# Fitting a minibinder to a DUF982 protein from Kaistia

How does a binder grip a surface rich in alanine, whose methyl side chains offer so little to hold? This site on a DUF982 domain-containing protein from Kaistia poses that problem, mixing helical alanines with larger hydrophobic residues and charged ones. Nothing here is measured: every structure and outcome is a computed prediction.

The target sequence is: MAQRPSISPRMLHHFEPVHVWEGIGKHRAISDVERAAEWLLERWPPAFSDTAAHAAARLACLEAWEDSLPAEYARAAFIVAAREAGILVPEEITGRPGRAGRVVPGR

The 94-residue helical minibinder starts as: QEEEEEEAEEEEEGMTPEERAILKKMRIEIIMYAVEIYNKYDELEEAREAGETEEAEEIEEEIKELKAKFRRLFLRYMRMLKKFRKEAKERAQQ

Modelled complex:
């Protein structure tokens, strides 16, 4: 049974970019739920793969994919996990995106 | 490691609607804690940029407290998930 509406990724599963370190001096912009989930599963530092923050980020991606929560909640959870893992790129290097503002639950 | 969104759906195979509803409610609660921690980090950065060191220290303590509650809820969720999966497996073998 199809559980995903036929809506472009830009509208439902897209969010303001989050930049993460891929290697020394190299970073990537993550801007949708699918890329965030891929990163959490395939490219995460192993020492931080069994934490509550990592799990919450994966769960938030799942709920956003199922349209149970807005994609911005997955973004927030991903940022918390990325900060814990030491791969979150500081705002002053990217010029902006890590400061999308607070997320208000229930809106 | 094998913790994927599709794997989460498979982990609920054979569970009752009531069991799935309990787990979903816990997942939403876990996610809300992560969002609150995110918001607190945003508040912390604002306090640091404003030079309000006492406020920043208070926010840091709040974050530590939130992380502790978050971790406890996550462990409780994992125990509940394992319990429901075991019961579902036992039902399938009866």

Each mutant carries one substitution and is compared with the current lead, initially this starting design.

## Helix 3 and the middle of helix 2

The binder's F74, in helix 3, rests against the target's A52 and A55. Is predicted binding better or worse with F74N?

Better, and the mutant becomes the current lead. Asparagine keeps the contact with A52 and gives up A55. The contacts do not explain the gain, though a smaller, polar residue may sit more easily here than an aromatic ring.

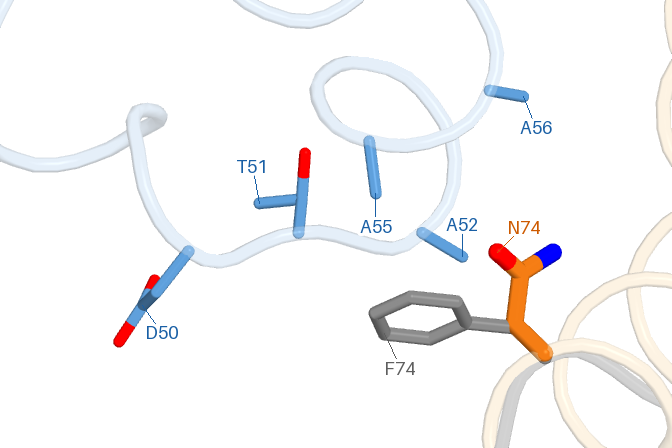
F74N near the target's D50, T51, A52, A55 and A56, with the old side chain gray, the new one orange and the target's residues blue. Only one of the repeated predictions is pictured each time, with dashes for its possible hydrogen bonds; the text counts only contacts that most of the models share.

In helix 2, the binder's I30 meets the target's A56. Is it true that I30V and the current lead are predicted to bind about equally?

No, the mutant is predicted to bind far worse. Valine still reaches A56, but it is one carbon shorter. Since alanine cannot stretch out to fill a gap, the likely cost is looser packing.

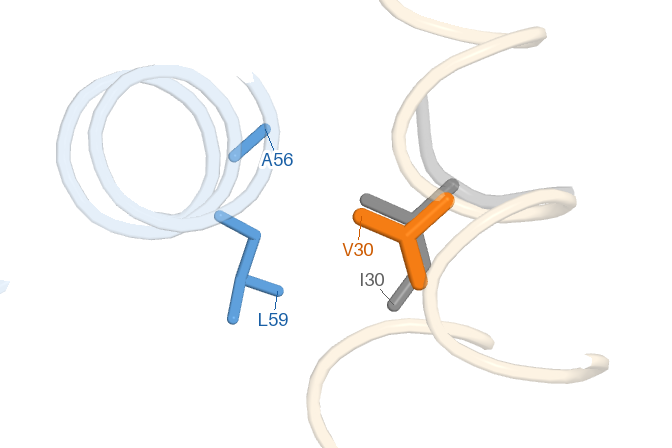
I30V with the target's A56 and L59.

The binder's Y77, in helix 3, just brushes the target's L59. Does Y77V gain or lose modelled affinity?

It loses affinity in the model. Valine makes no lasting contact with the target. The tyrosine ring may shelter the edge of the hydrophobic patch or support the binder's own helices.

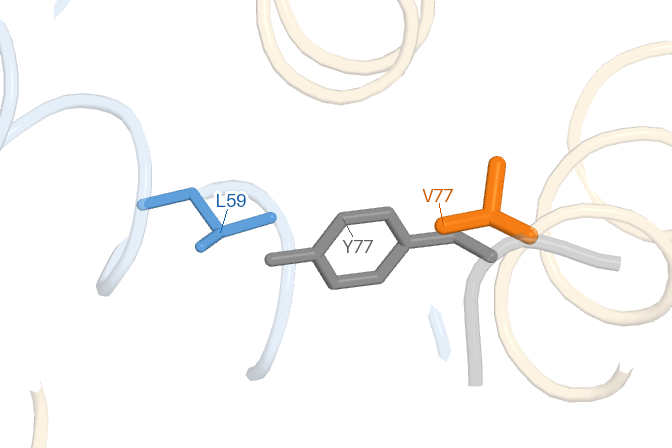
Y77V with the target's L59.

The binder's R27, in helix 2, lies along the target's L59 and forms a salt bridge with its E63. Is R27A expected to strengthen or weaken the complex?

It is expected to weaken it greatly, and the binder can no longer be placed reliably on the target. Alanine has neither the length to cover L59 nor the charge to pair with E63, and either loss could contribute.

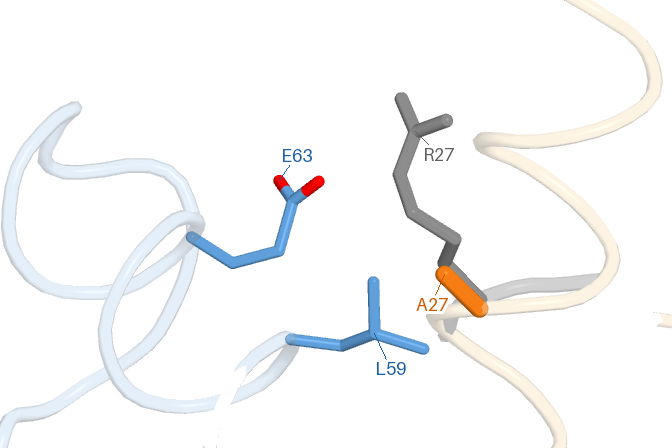
R27A with the target's L59 and E63.

## Helix 1 and the margins of the site

In helix 1, the binder's E5 touches the target's W65 and hydrogen-bonds to it. Does E5M enhance predicted binding?

No, predicted binding is essentially unaltered, so the current lead stays. Methionine lies against W65 without the hydrogen bond. Elsewhere, the binder's I30 reaches the target's L59, while its E4 approaches the like-charged target E42. The hydrogen bond appears dispensable.

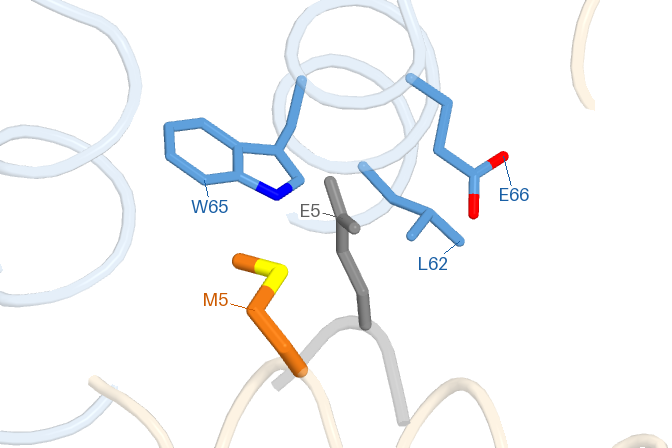
E5M with the target's L62, W65 and E66.

The binder's Y41, in helix 2, leans on the target's R83. Would the model class Y41Q as affinity-enhancing, affinity-reducing or neutral?

As affinity-enhancing, and Q41 joins N74 in the current lead. Glutamine keeps the contact and adds a hydrogen bond to R83, plausibly because its flexible amide can offer an oxygen to the arginine. The binder's I30 also gains the target's L59, and its Y38 loses a hydrogen bond to the target's R75, so the new bond may not be the whole explanation.

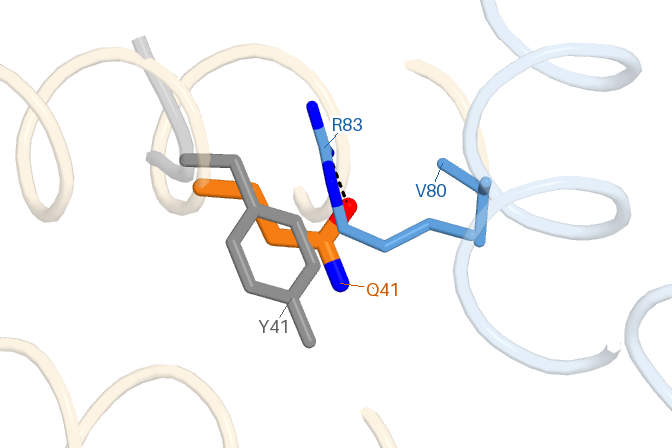
Y41Q with the target's V80 and R83.

The binder's R71, in helix 3, grazes the target's A52. Does R71A leave predicted binding better or worse?

Worse. Alanine grazes A52 too, so the contacts offer no explanation. The arginine may contribute through its charge or by steadying the binder.

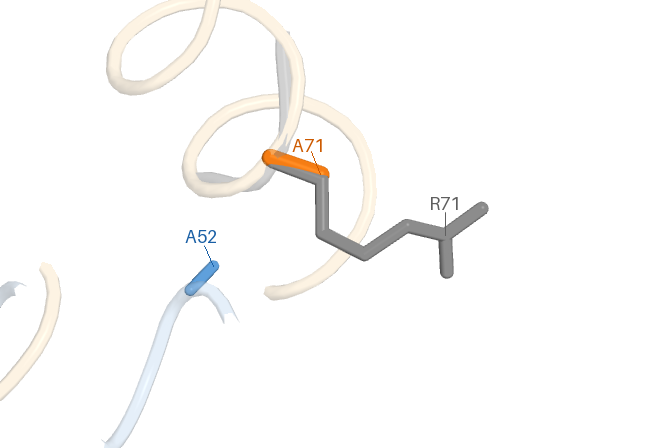
R71A with the target's A52.

## The hydrophobic centre

The binder's I37, in helix 2, sits against the target's V80. True or false: I37V is predicted to bind about as well as the current lead?

False, its predicted binding is far worse. Valine still meets V80, and the binder's E46 gains contact with the target's R99. However, salt bridges from the binder's D42 and E45 to the target's R102 and R99, respectively, disappear, as does the hydrogen bond from binder E5 to target W65. Shortening this side chain may let the whole helix settle differently.

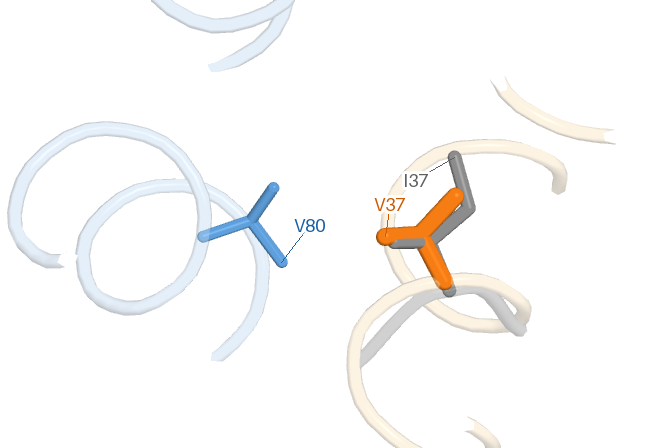
I37V with the target's V80.

One helical turn away, the binder's A34 faces the target's A77. Would A34L gain or lose affinity in the prediction?

It loses heavily in the prediction, which finds no dependable arrangement for the complex. Alanine against alanine lets two helices come very close, and leucine probably props them apart.

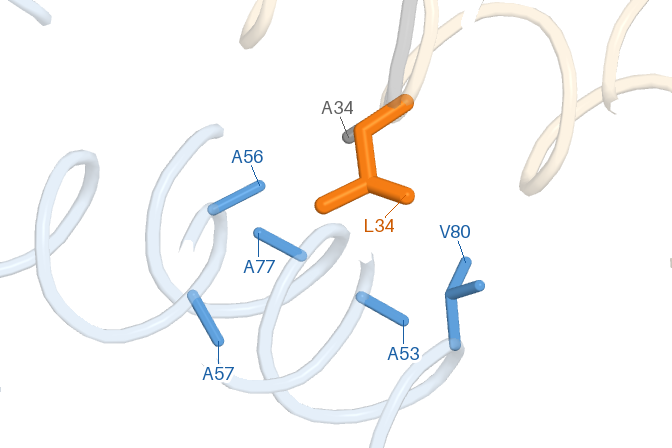
A34L with the target's A53, A56, A57, A77 and V80.

## Around the target's R99

The binder's E49, in helix 2, forms a salt bridge with the target's R99. Does E49K strengthen or weaken the modelled complex?

It does neither, and E49 stays. Lysine holds no persistent contact. The binder's D42 also loses its bridges to the target's R99 and R102, and binder E5 its hydrogen bond to target W65. These exposed pairings seem to add little, perhaps because water competes for them.

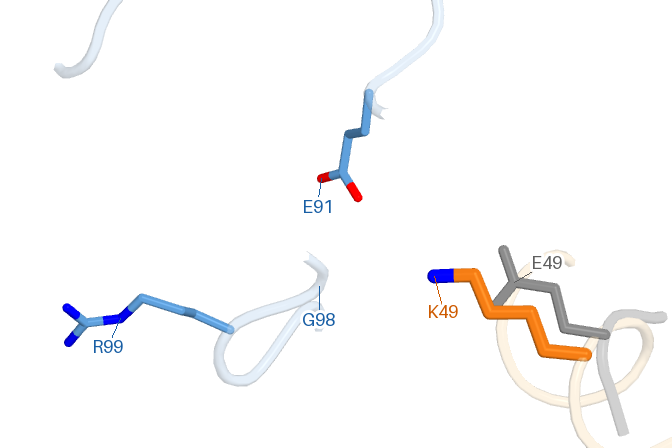
E49K with the target's E91, G98 and R99.

The binder's D42, two turns back, bridges to the target's R99 and R102 and nestles against the latter. Is D42R predicted to enhance binding?

No, it sharply reduces predicted binding. The new arginine finds no stable partner. The binder's E45 and E46 lose their bridges to R99 and R102, respectively, and its Y38 loses a hydrogen bond to the backbone of the target's G101. Because D42's bridges vanish harmlessly in E49K, the likelier cause is a bulky positive residue driving the target's arginines away.

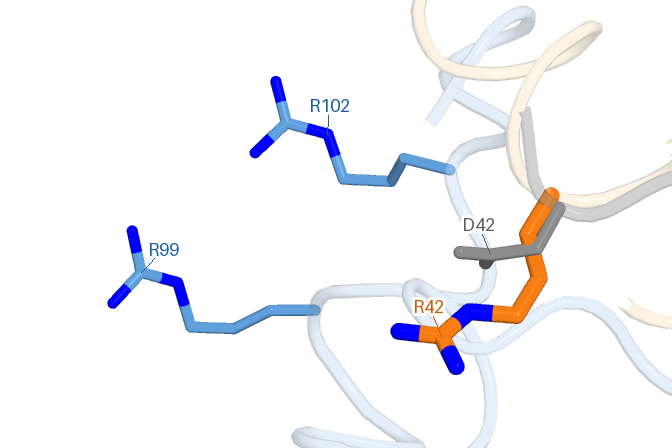
D42R with the target's R99 and R102.

## Helix 3 and the far end of helix 2

The binder's F70, in helix 3, covers the target's A52, A53 and A56. Is F70L predicted to be affinity-enhancing, affinity-reducing or neutral?

The prediction is affinity-enhancing, and L70 is carried into the current lead. Leucine keeps A52 and A56 but releases A53, while the binder's I31 gains contact with the target's Y73. A smaller hydrophobic residue may let the neighbouring helix seat more snugly.

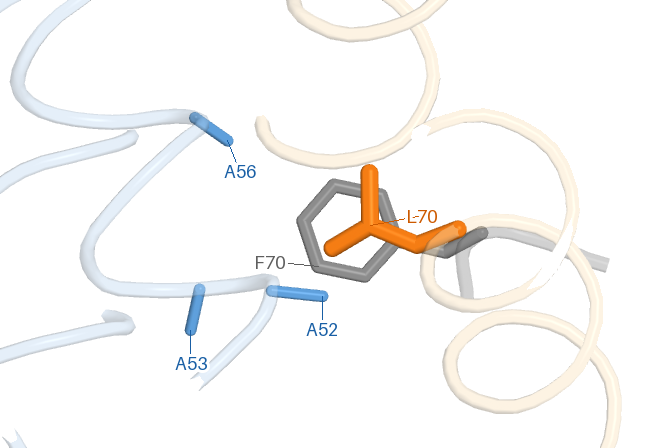
F70L with the target's A52, A53 and A56.

The binder's E49 still pairs with the target's R99. Is modelled binding better or worse with E49H?

Neither, it looks about equal, and the substitution is not kept. Histidine has no enduring contact with the target, which again suggests that this salt bridge contributes little.

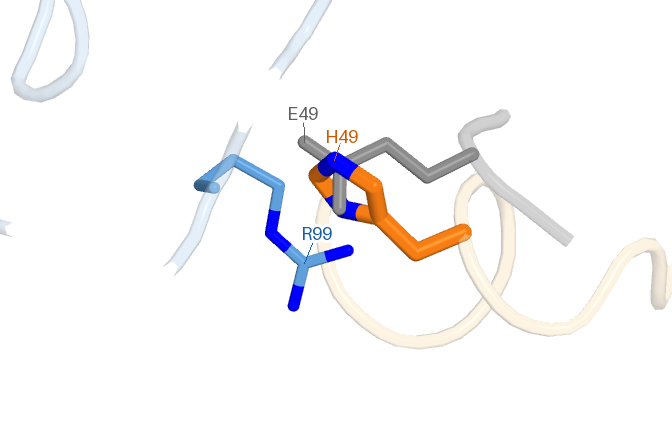
E49H with the target's R99.

E49Q replaces the same partner of the target's R99 with an uncharged amide of similar shape. Is it true that mutant and current lead bind about equally in the model?

Yes, the model has them about equal, so E49 remains. Glutamine does not engage the target either. With lysine and histidine also tolerated, the position seems largely indifferent to charge.

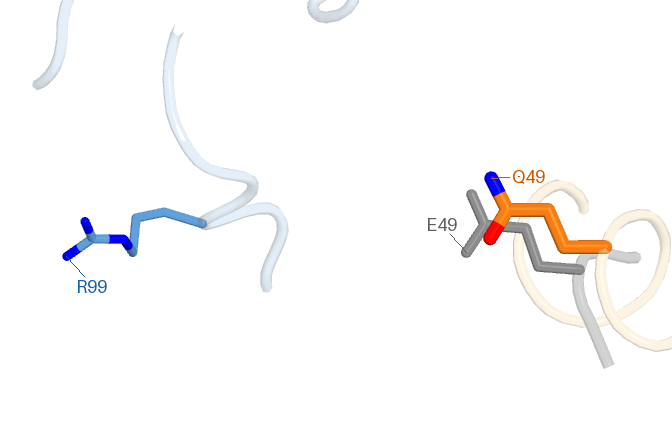
E49Q with the target's R99.

## The binding face of helix 2

The binder's Y38 lies over the target's A76 and I79. Should Y38W be expected to gain or lose affinity?

It is expected to lose a great deal, and the binder's position becomes uncertain. Tryptophan's fused rings are probably too broad for the space that tyrosine occupies.

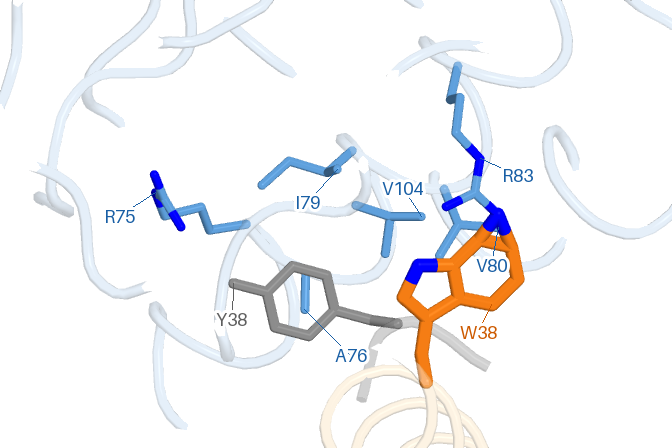
Y38W with the target's R75, A76, I79, V80, R83 and V104.

The binder's A34 still sits opposite the target's A77. Does A34I strengthen or weaken the predicted complex?

It weakens the predicted complex severely, leaving no trustworthy binding geometry. Isoleucine branches closer to the backbone than leucine does, yet fares similarly, which points to bulk as the shared difficulty.

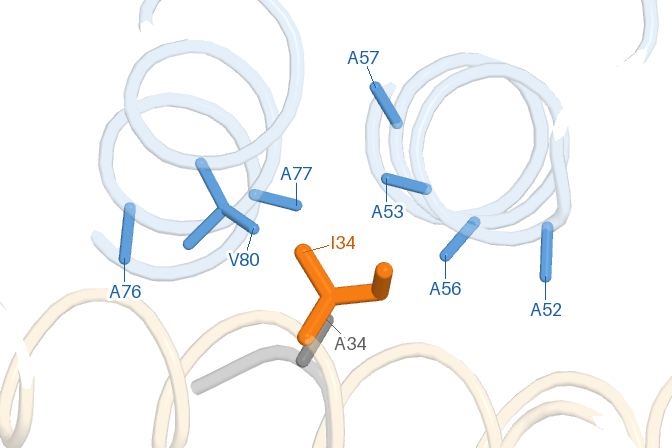
A34I laid onto the earlier design's pose, with the target's A52, A53, A56, A57, A76, A77 and V80.

The binder's R27 still runs along the target's L59 to pair with its E63. Does R27K enhance computed binding?

No, computed binding is about the same, and R27 is retained. Lysine preserves both interactions. Elsewhere, binder D42 gains contact with target R99, while the binder's I28 and I31 lose the target's E63 and Y73, respectively. Taken with R27A, this suggests that a long, positive side chain is what counts.

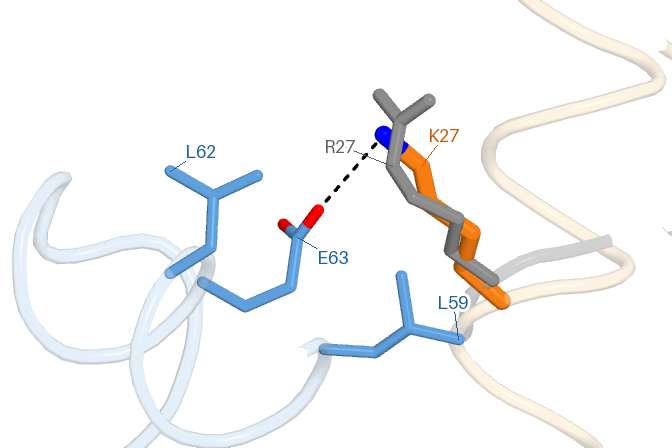
R27K with the target's L59, L62 and E63.

## What does this target want from a binder?

The best design combines F74N, Y41Q and F70L. It is predicted to bind far better than the start, with a confidently modelled interface.

Its sequence is: QEEEEEEAEEEEEGMTPEERAILKKMRIEIIMYAVEIYNKQDELEEAREAGETEEAEEIEEEIKELKAKLRRLNLRYMRMLKKFRKEAKERAQQ

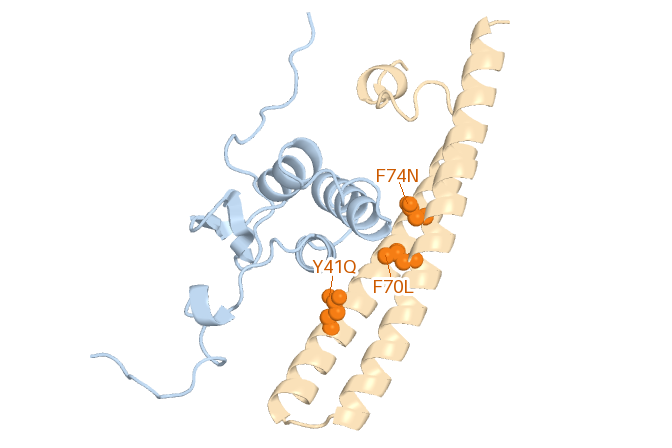
The whole final complex, with the target pale blue, the binder pale orange and the side chains that differ from the start as orange spheres.

The predictions favor a closely fitted helix 2: isoleucine at binder positions 30 and 37, alanine at 34 and tyrosine at 38, facing the target's A56, L59, A76, A77, I79 and V80. The binder's I28, I31, M32 and V35 extend this surface toward the target's L69 and Y73, though they go untested.

Around that centre, the predictions favor arginine or lysine at binder position 27 for the target's E63, and glutamine at 41 for its R83. In helix 3 they prefer leucine at 70 and asparagine at 74 over phenylalanine, with R71 and Y77 retained. Binder positions 5 and 49 tolerate the substitutions tried.

They argue against shortening the binder's I30, I37 or R27, enlarging its A34 or Y38, and placing arginine at position 42 beside the target's own arginines.